A methionine, flanked by a glutamate and a nearby pair of leucines, sat in the helical part of the site on this target, a Pseudomonas peptidase C58 YopT-type domain-containing protein. The binder was a nanobody. None of these designs was made or assayed, so all structures and outcomes are predictions.

Target sequence, possibly a single domain: MKERLLNLCKKYDVEIVKDYRQYDDRAMRSYDLTRGGWCHGMVIDWLRCKRKSIDFWESLNSDSGKSRVRFLMARQEMVLLKGTFADTKPQVQAGMSSAGLVLRTLELCAGSNDQVCATALVNSLLRGEGRYRYFSIHDGLGTAHAMGFLRSQTQLVFMDPNAGEFVFPAESVFGLWLLEYLKLMRYESKGWLKTCLVQSFG

Starting nanobody: EVQLVESGGGLVQPGRSLTLSCAASGFTFSKRVTGWYRQAPGKQRELVAAIFETLIFYADSVKGRFTISRDNAKNSIYLQMNSLRPEDTALYYCAAPKDSYGGKYWGQGTQVTVSS

Predicted starting complex, target first:
């Protein structure tokens, strides 16, 4: 784990459940399927595992878990083969539906600059119906990165395939931490906060 | 170095069949979403069919007439085209993902012409 990310988690009393970077996973790297790695498939399967009380990280170490993530990525890639801006929301919703999760809220977050967009994203993640959030950040040019957030009375859990899984003591802590996290991971400086999309499921 | 080589194109009458082949070197078809595109004169390339393991996609215009398949031993993909129509006339390409930004490796293409 990068020292700066570890320090950010210490600053906010954030529990690190898993240190993971998808680009360091050699088994997953052998399947160069899509833009932005395996994030779409990992997030959907992580949320499925949370719904079913399955340890996602143990599942991902298995051949069947890797295959499930690869299949989810391939389904998204087939949609994107039709065009760079092909609508992938139905594919996300279908993947979540197979896990028994139904879309409750869909929010597009945008703003005049990256900070306004990031603030809108935080606010969207902390409201709406349903516990399970699939969300993505976009550069507006065809690049997207997906992440997951589980929000309930007793759990605040975030997963980024580029960093791992994190547990938060409070919603305000998550909000402040995420704003710094997006800068630390260089998502803001890479221009990946042009728009954000939050899909909440229950 | 990735190379994709298409073959099997030709001139055929409407209602007939052709099989296109694409052989790859420096690239393994079984580990990626791969497929066939076509480009008619004056039009943009369009996706015709794609394959990954057991997952297959067909464009609506070819569904029921075209079949995509893969031979892992030969590191090749195929497009069986049945009941060919004049509107299937195009330069056919196989393609594979190059990077995470939508880039692709392309072959040189093989011409299919359907006319009486």
């Amino acid at each position: 784990m990068k020292e700066r990310l570890l320090n950010l988690c210490k600053k906010y009393d954030v529990e690190i459940v898993k240190d993971y970077r998808q680009y360091d996973d050699r088994a997953m790297r052998s399947y160069d399927l899509t833009r932005g790695g395996w994030c779409h498939g990992m997030v959907i399967d992580w949320l499925r595992c949370k719904r079913k009380s399955i340890d996602f990280w143990e599942s991902l170490n298995s051949d069947s878990g890797k295959s499930r993530v690869r299949f989810l990525m391939a389904r998204q890639e087939m949609v994107l083969l039709k065009g760079t801006f092909a609508d992938t929301k139905p594919q996300v919703q279908a993947g979540m539906s197979s896990a028994g999760l139904v879309l409750r809220t869909l929010e597009l977050c945008a703003g005049s600059n990256d900070q306004v967009c990031a603030t809108a994203l935080v606010n969207s993640l902390l409201r709406g119906e349903g516990r399970y959030r699939y969300f993505s950040i976009h550069d507006g040019l065809g690049t997207a990165h997906a992440m997951g957030f589980l929000r309930s009375q007793t759990q605040l859990v975030f997963m980024d395939p580029n960093a791992g899984e994190f547990v938060f003591p409070a919603e305000s802590v998550f909000g402040l931490w995420l704003l710094e996290y997006l800068k630390l991971m260089r998502y803001e400086s890479k221009g990946w906060l042009k728009t954000c999309l939050v899909q909440s499921f229950g | 170095e990735v190379q994709l080589v298409e073959s099997g194109g030709g001139l055929v009458q409407p209602g007939r069949s052709l099989t296109l082949s694409c052989a790859a070197s420096g690239f393994t078809f079984s580990k990626r979403v791969t497929g066939w595109y076509r480009q008619a004169p004056g039009k943009q390339r369009e996706l015709v069919a794609a394959i990954f393991e057991t997952l297959i996609f067909y464009a609506d215009s070819v569904k029921g007439r075209f079949t995509i398949s893969r031979d892992n031993a030969k590191n090749s993909i195929y497009l069986q085209m049945n009941s060919l129509r004049p509107e299937d006339t195009a330069l056919y390409y196989c393609a594979a993902p190059k990077d995470s930004y939508g880039g692709k490796y392309w072959g040189q293409g093989t011409q299919v012409t359907v006319s009486s």

Each mutant was compared with the parent sequence, meaning the best design up to that point. The first mutation was F57Y in CDR2, where the phenylalanine had no assignable contacts because the starting design could not be placed reliably. The mutant ranked better and became the parent sequence. Y57 lay against target K82, and its hydroxyl may have suited that polar neighbor in this background.

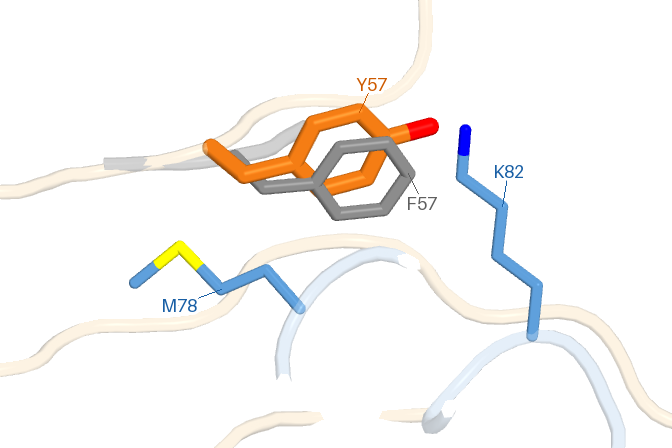
F57Y beside target M78 and K82, with the old side chain gray, the new one orange and target residues blue. Dashes in these pictures mark polar contacts in a single prediction; only those that persist from model to model count as bonds in the text.

L55Q changed a CDR2 leucine that nestled against target F71, A74, R75 and M78. It ranked far worse, with no dependable binding pose. A polar amide was probably a poor match for this largely hydrophobic patch.

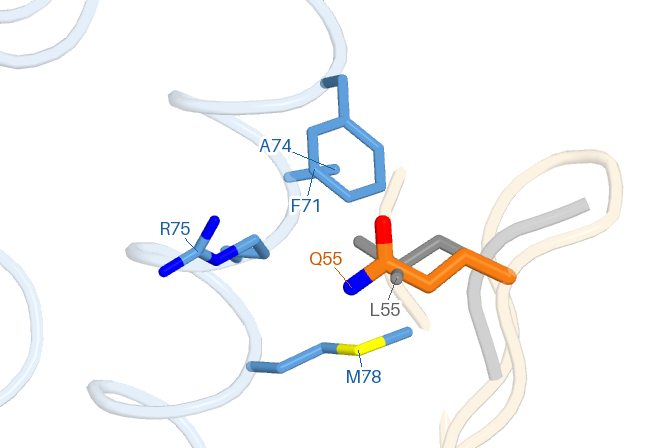
L55Q with target F71, A74, R75 and M78.

In CDR3, G102L replaced a glycine that only grazed target R35 and T84. This mutant ranked worse. L102 packed against T84, but other contacts shifted: binder K31 gained contacts with target D32 and L33, binder R32 moved its salt bridge from target D32 to E77, and binder L47 and F52 lost target L81 and Y31, respectively. The rearrangement apparently cost more than it returned.

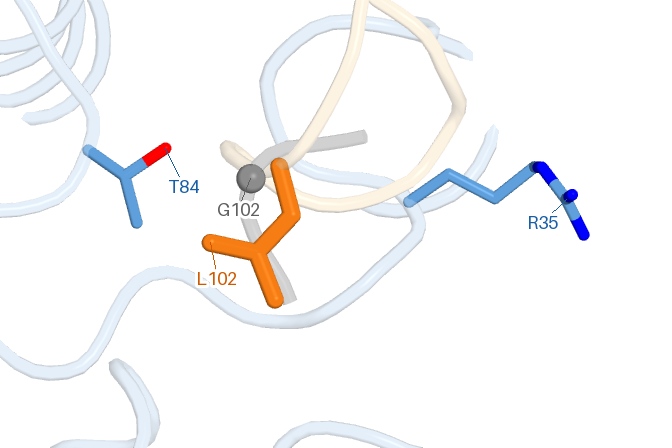
G102L with target R35 and T84.

R32L/T54S/S100L/G102E spanned all three CDRs. Binder R32 had formed a salt bridge with target D32 and S100 had rested on target R35, while T54 skimmed target F71 and G102 skimmed R35 and T84. The combination ranked far worse and could not be placed with confidence. Losing the salt bridge may have contributed, but no mutation was isolated.

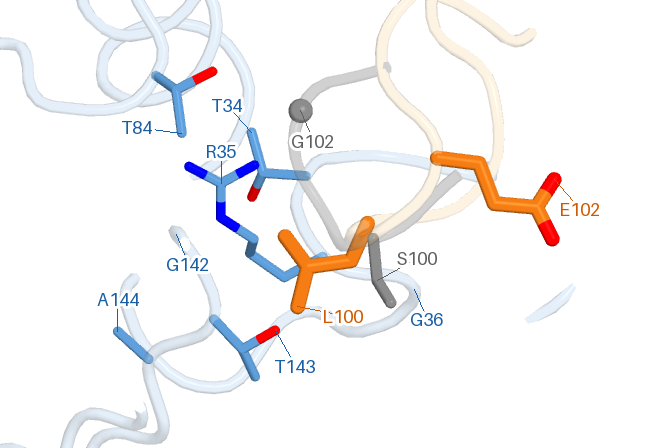
S100L and G102E overlaid on the parent pose, near target R35, T84 and T143.

L55W put a bulky indole in place of the leucine that touched target F71, A74, R75 and M78. It ranked far worse, and no convincing pose emerged. Together with L55Q, this suggested that the patch needed both hydrophobic character and a side chain of about leucine's size.

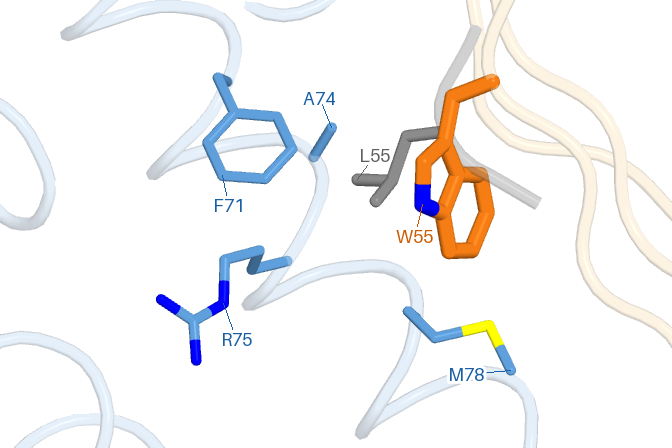
L55W with target F71, A74, R75 and M78.

Next came E53D/S100R/Y101N/K104V. In the parent sequence, E53 paired with target R70 and leaned on F71, S100 met target R35, Y101 brushed target residues including L141 and T143, and K104 lay on target L81. The mutant ranked far worse and lacked a reliable pose. The shorter side chains at 53 and 104 may have fallen short of their partners, though the effects could not be separated.

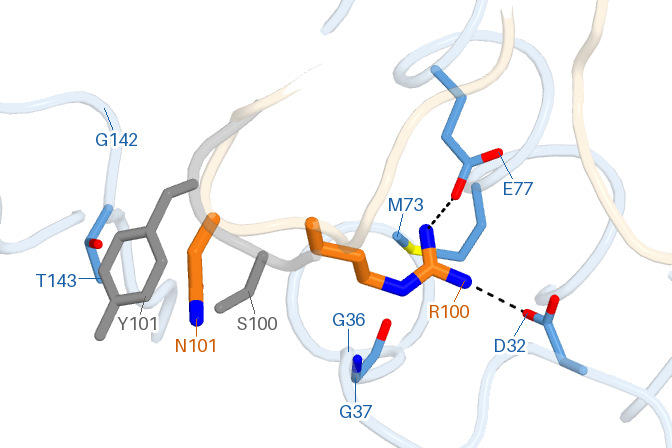
S100R and Y101N near target D32, G36, E77 and T143.

P97T altered a CDR3 proline that made only slight contact with target E77. The result ranked worse, even though T97 packed against E77 and hydrogen-bonded to the backbone of target D32. These contacts did not explain the drop.

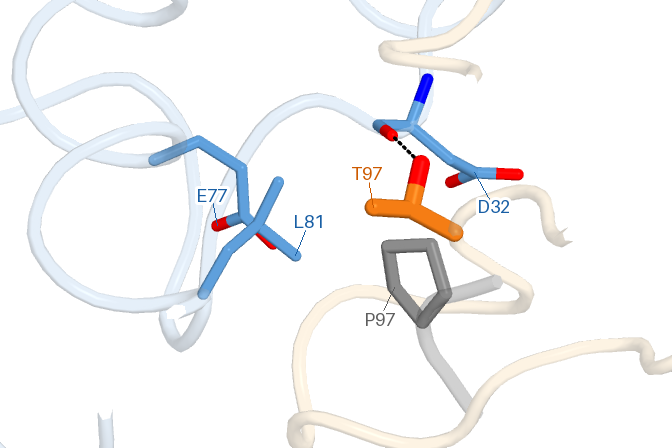
P97T with target D32, E77 and L81.

P97L exchanged the same proline, at the edge of target E77, for leucine. It ranked better and was carried forward. L97 reached target E77, L80 and L81, and the backbone of binder K31 gained a hydrogen bond to target R70. Meanwhile, binder F52 lost target Y31 and L33, and binder E53 lost its salt bridge to R70. Hydrophobic packing on the leucine pair, which threonine had not achieved, plausibly outweighed those losses.

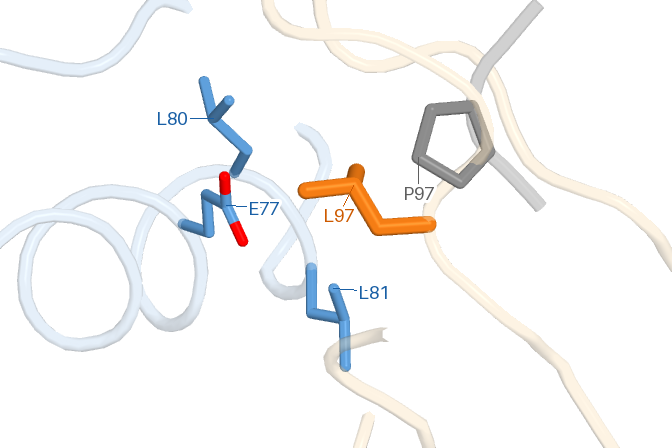
P97L with target E77, L80 and L81.

R32Y/V33F/Y57W/K98Q involved a CDR1 valine seated among target A74, E77, M78 and L81, and the tyrosine on target K82. Binder R32 and K98 only brushed target L33, with R32 also near R70. This set ranked far worse, leaving the pose uncertain. Crowding by phenylalanine in the valine's space was one possible cause among the four.

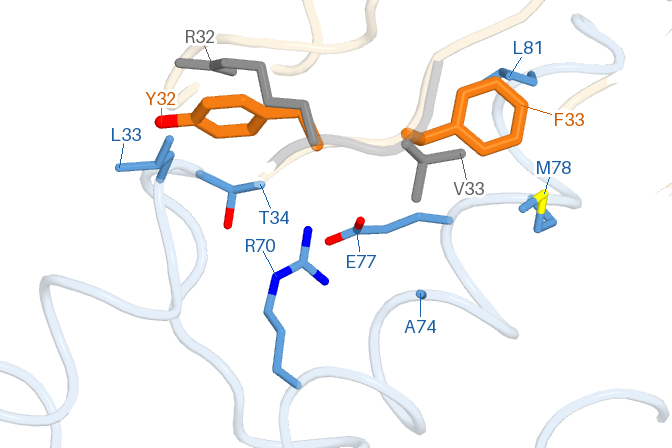
V33F and R32Y overlaid on the parent pose, near target L33, R70, A74, E77, M78 and L81.

T34M lengthened a CDR1 residue that scarcely reached target L81. The ranking was essentially unchanged, and the parent sequence stayed. M34 was just as marginal against L81, which probably explained the indifference.

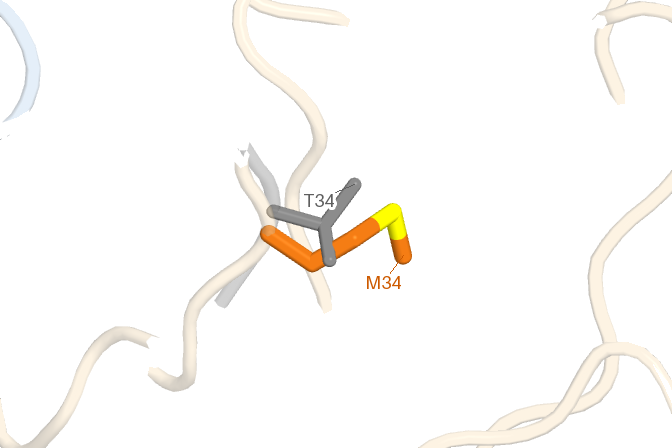
T34M, with no target residue close enough to draw.

D99Y replaced a CDR3 aspartate that had no consistent target partner. The mutant ranked far worse. Y99 settled on target G36, the backbones of binder K31 and S100 bonded to that of target L33, and binder F52 regained L33. However, binder K31, V33 and Y37 lost their contacts with target R70, E77 and L81, respectively. The nanobody seemed to have traded its hold on the helix for less useful loop contacts.

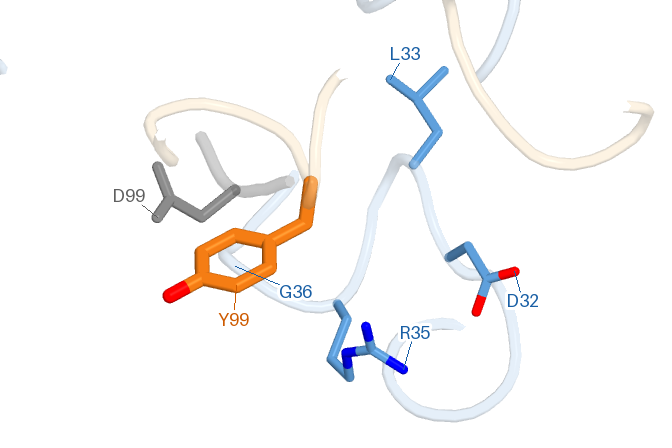
D99Y, with the parent binder overlaid on the new pose, near target D32, L33, R35 and G36.

K31I/T34S/Y57S/K104R changed the lysine that hydrogen-bonded with target S30 and R70, the threonine grazing target L81, the tyrosine on target K82 and the lysine on L81. It ranked far worse and gave no trustworthy pose. Removing the ring at 57 could have mattered, but so could the other mutations.

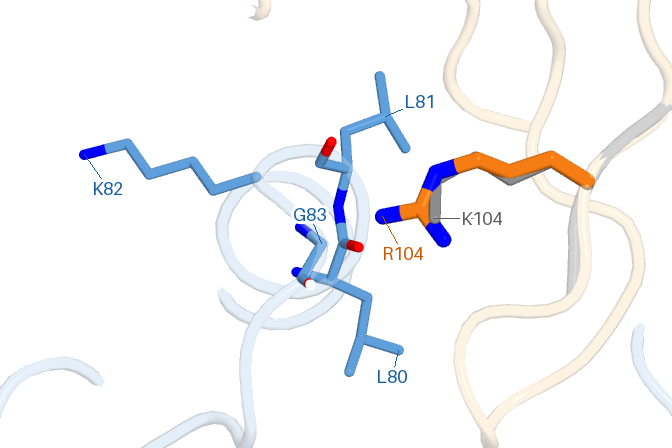
K104R overlaid on the parent pose, near target L80, L81, K82 and G83.

A50F enlarged a CDR2 alanine that sat directly against target M78. The ranking was far worse, with no settled pose. Most likely the methionine already filled the space above the alanine and left no room for a ring.

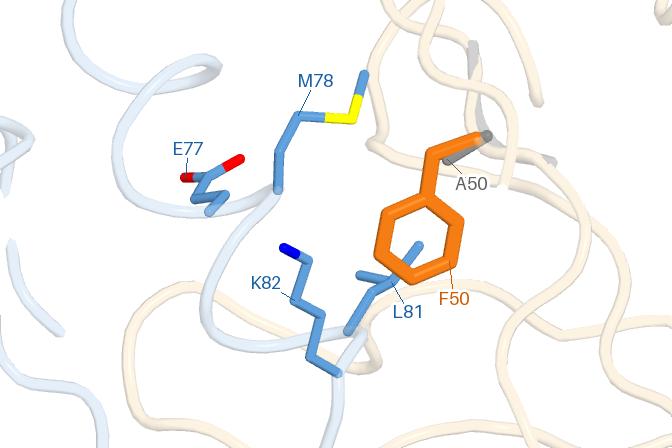
A50F overlaid on the parent pose, near target E77, M78, L81 and K82.

K104W swapped out the CDR3 lysine lying along target L81. This mutant ranked far worse and could not be positioned reliably. A slim, flexible lysine can offer its methylene groups to a leucine while keeping its charge in water, and a rigid indole perhaps could not fit the same way.

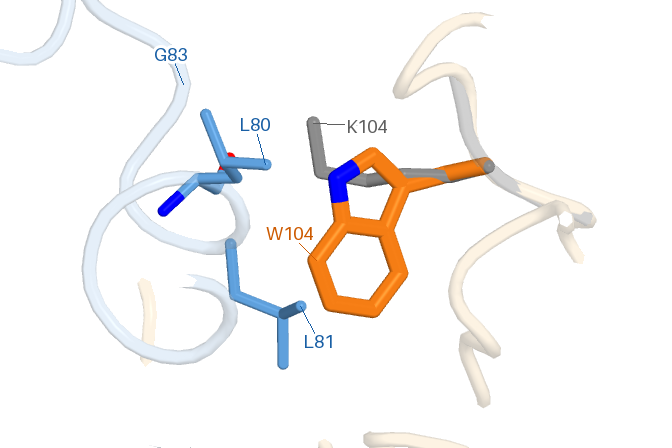
K104W overlaid on the parent pose, near target L80, L81 and G83.

K31L/T34M/Y57F/Y101R replaced the lysine bonded to the backbone of target S30 and, through its own backbone, to R70. Binder T34 had grazed target L81, Y57 had rested on K82 and Y101 on T143. The mutant ranked far better and became the parent sequence. L31 packed against target Y31 and L33 and kept the backbone bond to R70, while R101 hydrogen-bonded to the backbone of target L141. M34 and F57 kept their predecessors' contacts, binder L47 gained target K82, and binder L97 gained target T34. Since T34M alone had been neutral and tyrosine had earlier outranked phenylalanine at 57, L31 and R101 were plausible contributors, but neither was tested alone.

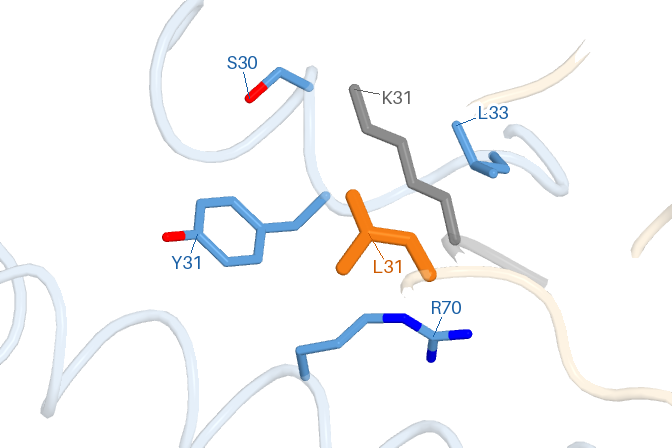
K31L with target S30, Y31, L33 and R70.

That mutant was the best overall. It carried K31L/T34M/P97L/Y101R relative to the start, ranked far better than the start and had a confidently predicted interface.

Final nanobody: EVQLVESGGGLVQPGRSLTLSCAASGFTFSLRVMGWYRQAPGKQRELVAAIFETLIFYADSVKGRFTISRDNAKNSIYLQMNSLRPEDTALYYCAALKDSRGGKYWGQGTQVTVSS

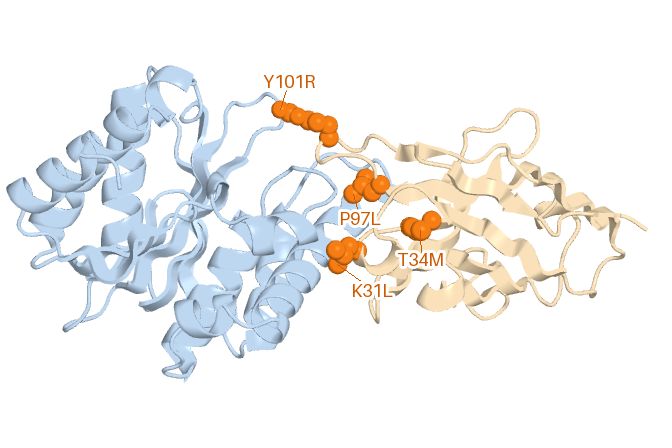
The final complex, with the target pale blue, the binder pale orange and side chains that differ from the start as orange spheres.

Overall, the predictions favored a close, mostly hydrophobic fit along the target helix from R70 to K82. Binder V33, a small A50 and a medium-sized L55 covered the area around target A74 and M78, with binder F52 and E53 against target F71. Leucine at 97 reached target L80 and L81, and binder Y37, L47 and a flexible K104 also met L81, with Y37 bonding to its backbone. An aromatic ring at 57, either phenylalanine or tyrosine, lay on target K82. At the edges, the best design had leucine at 31 against target Y31 and L33 and arginine at 101 against the L141 backbone, both supported only as part of a combination. The predictions disfavored large aromatics at binder positions 50, 55, 99 and 104, glutamine at 55, threonine at 97 and leucine at 102, along with changes that added loop contacts while loosening the hold on target L81.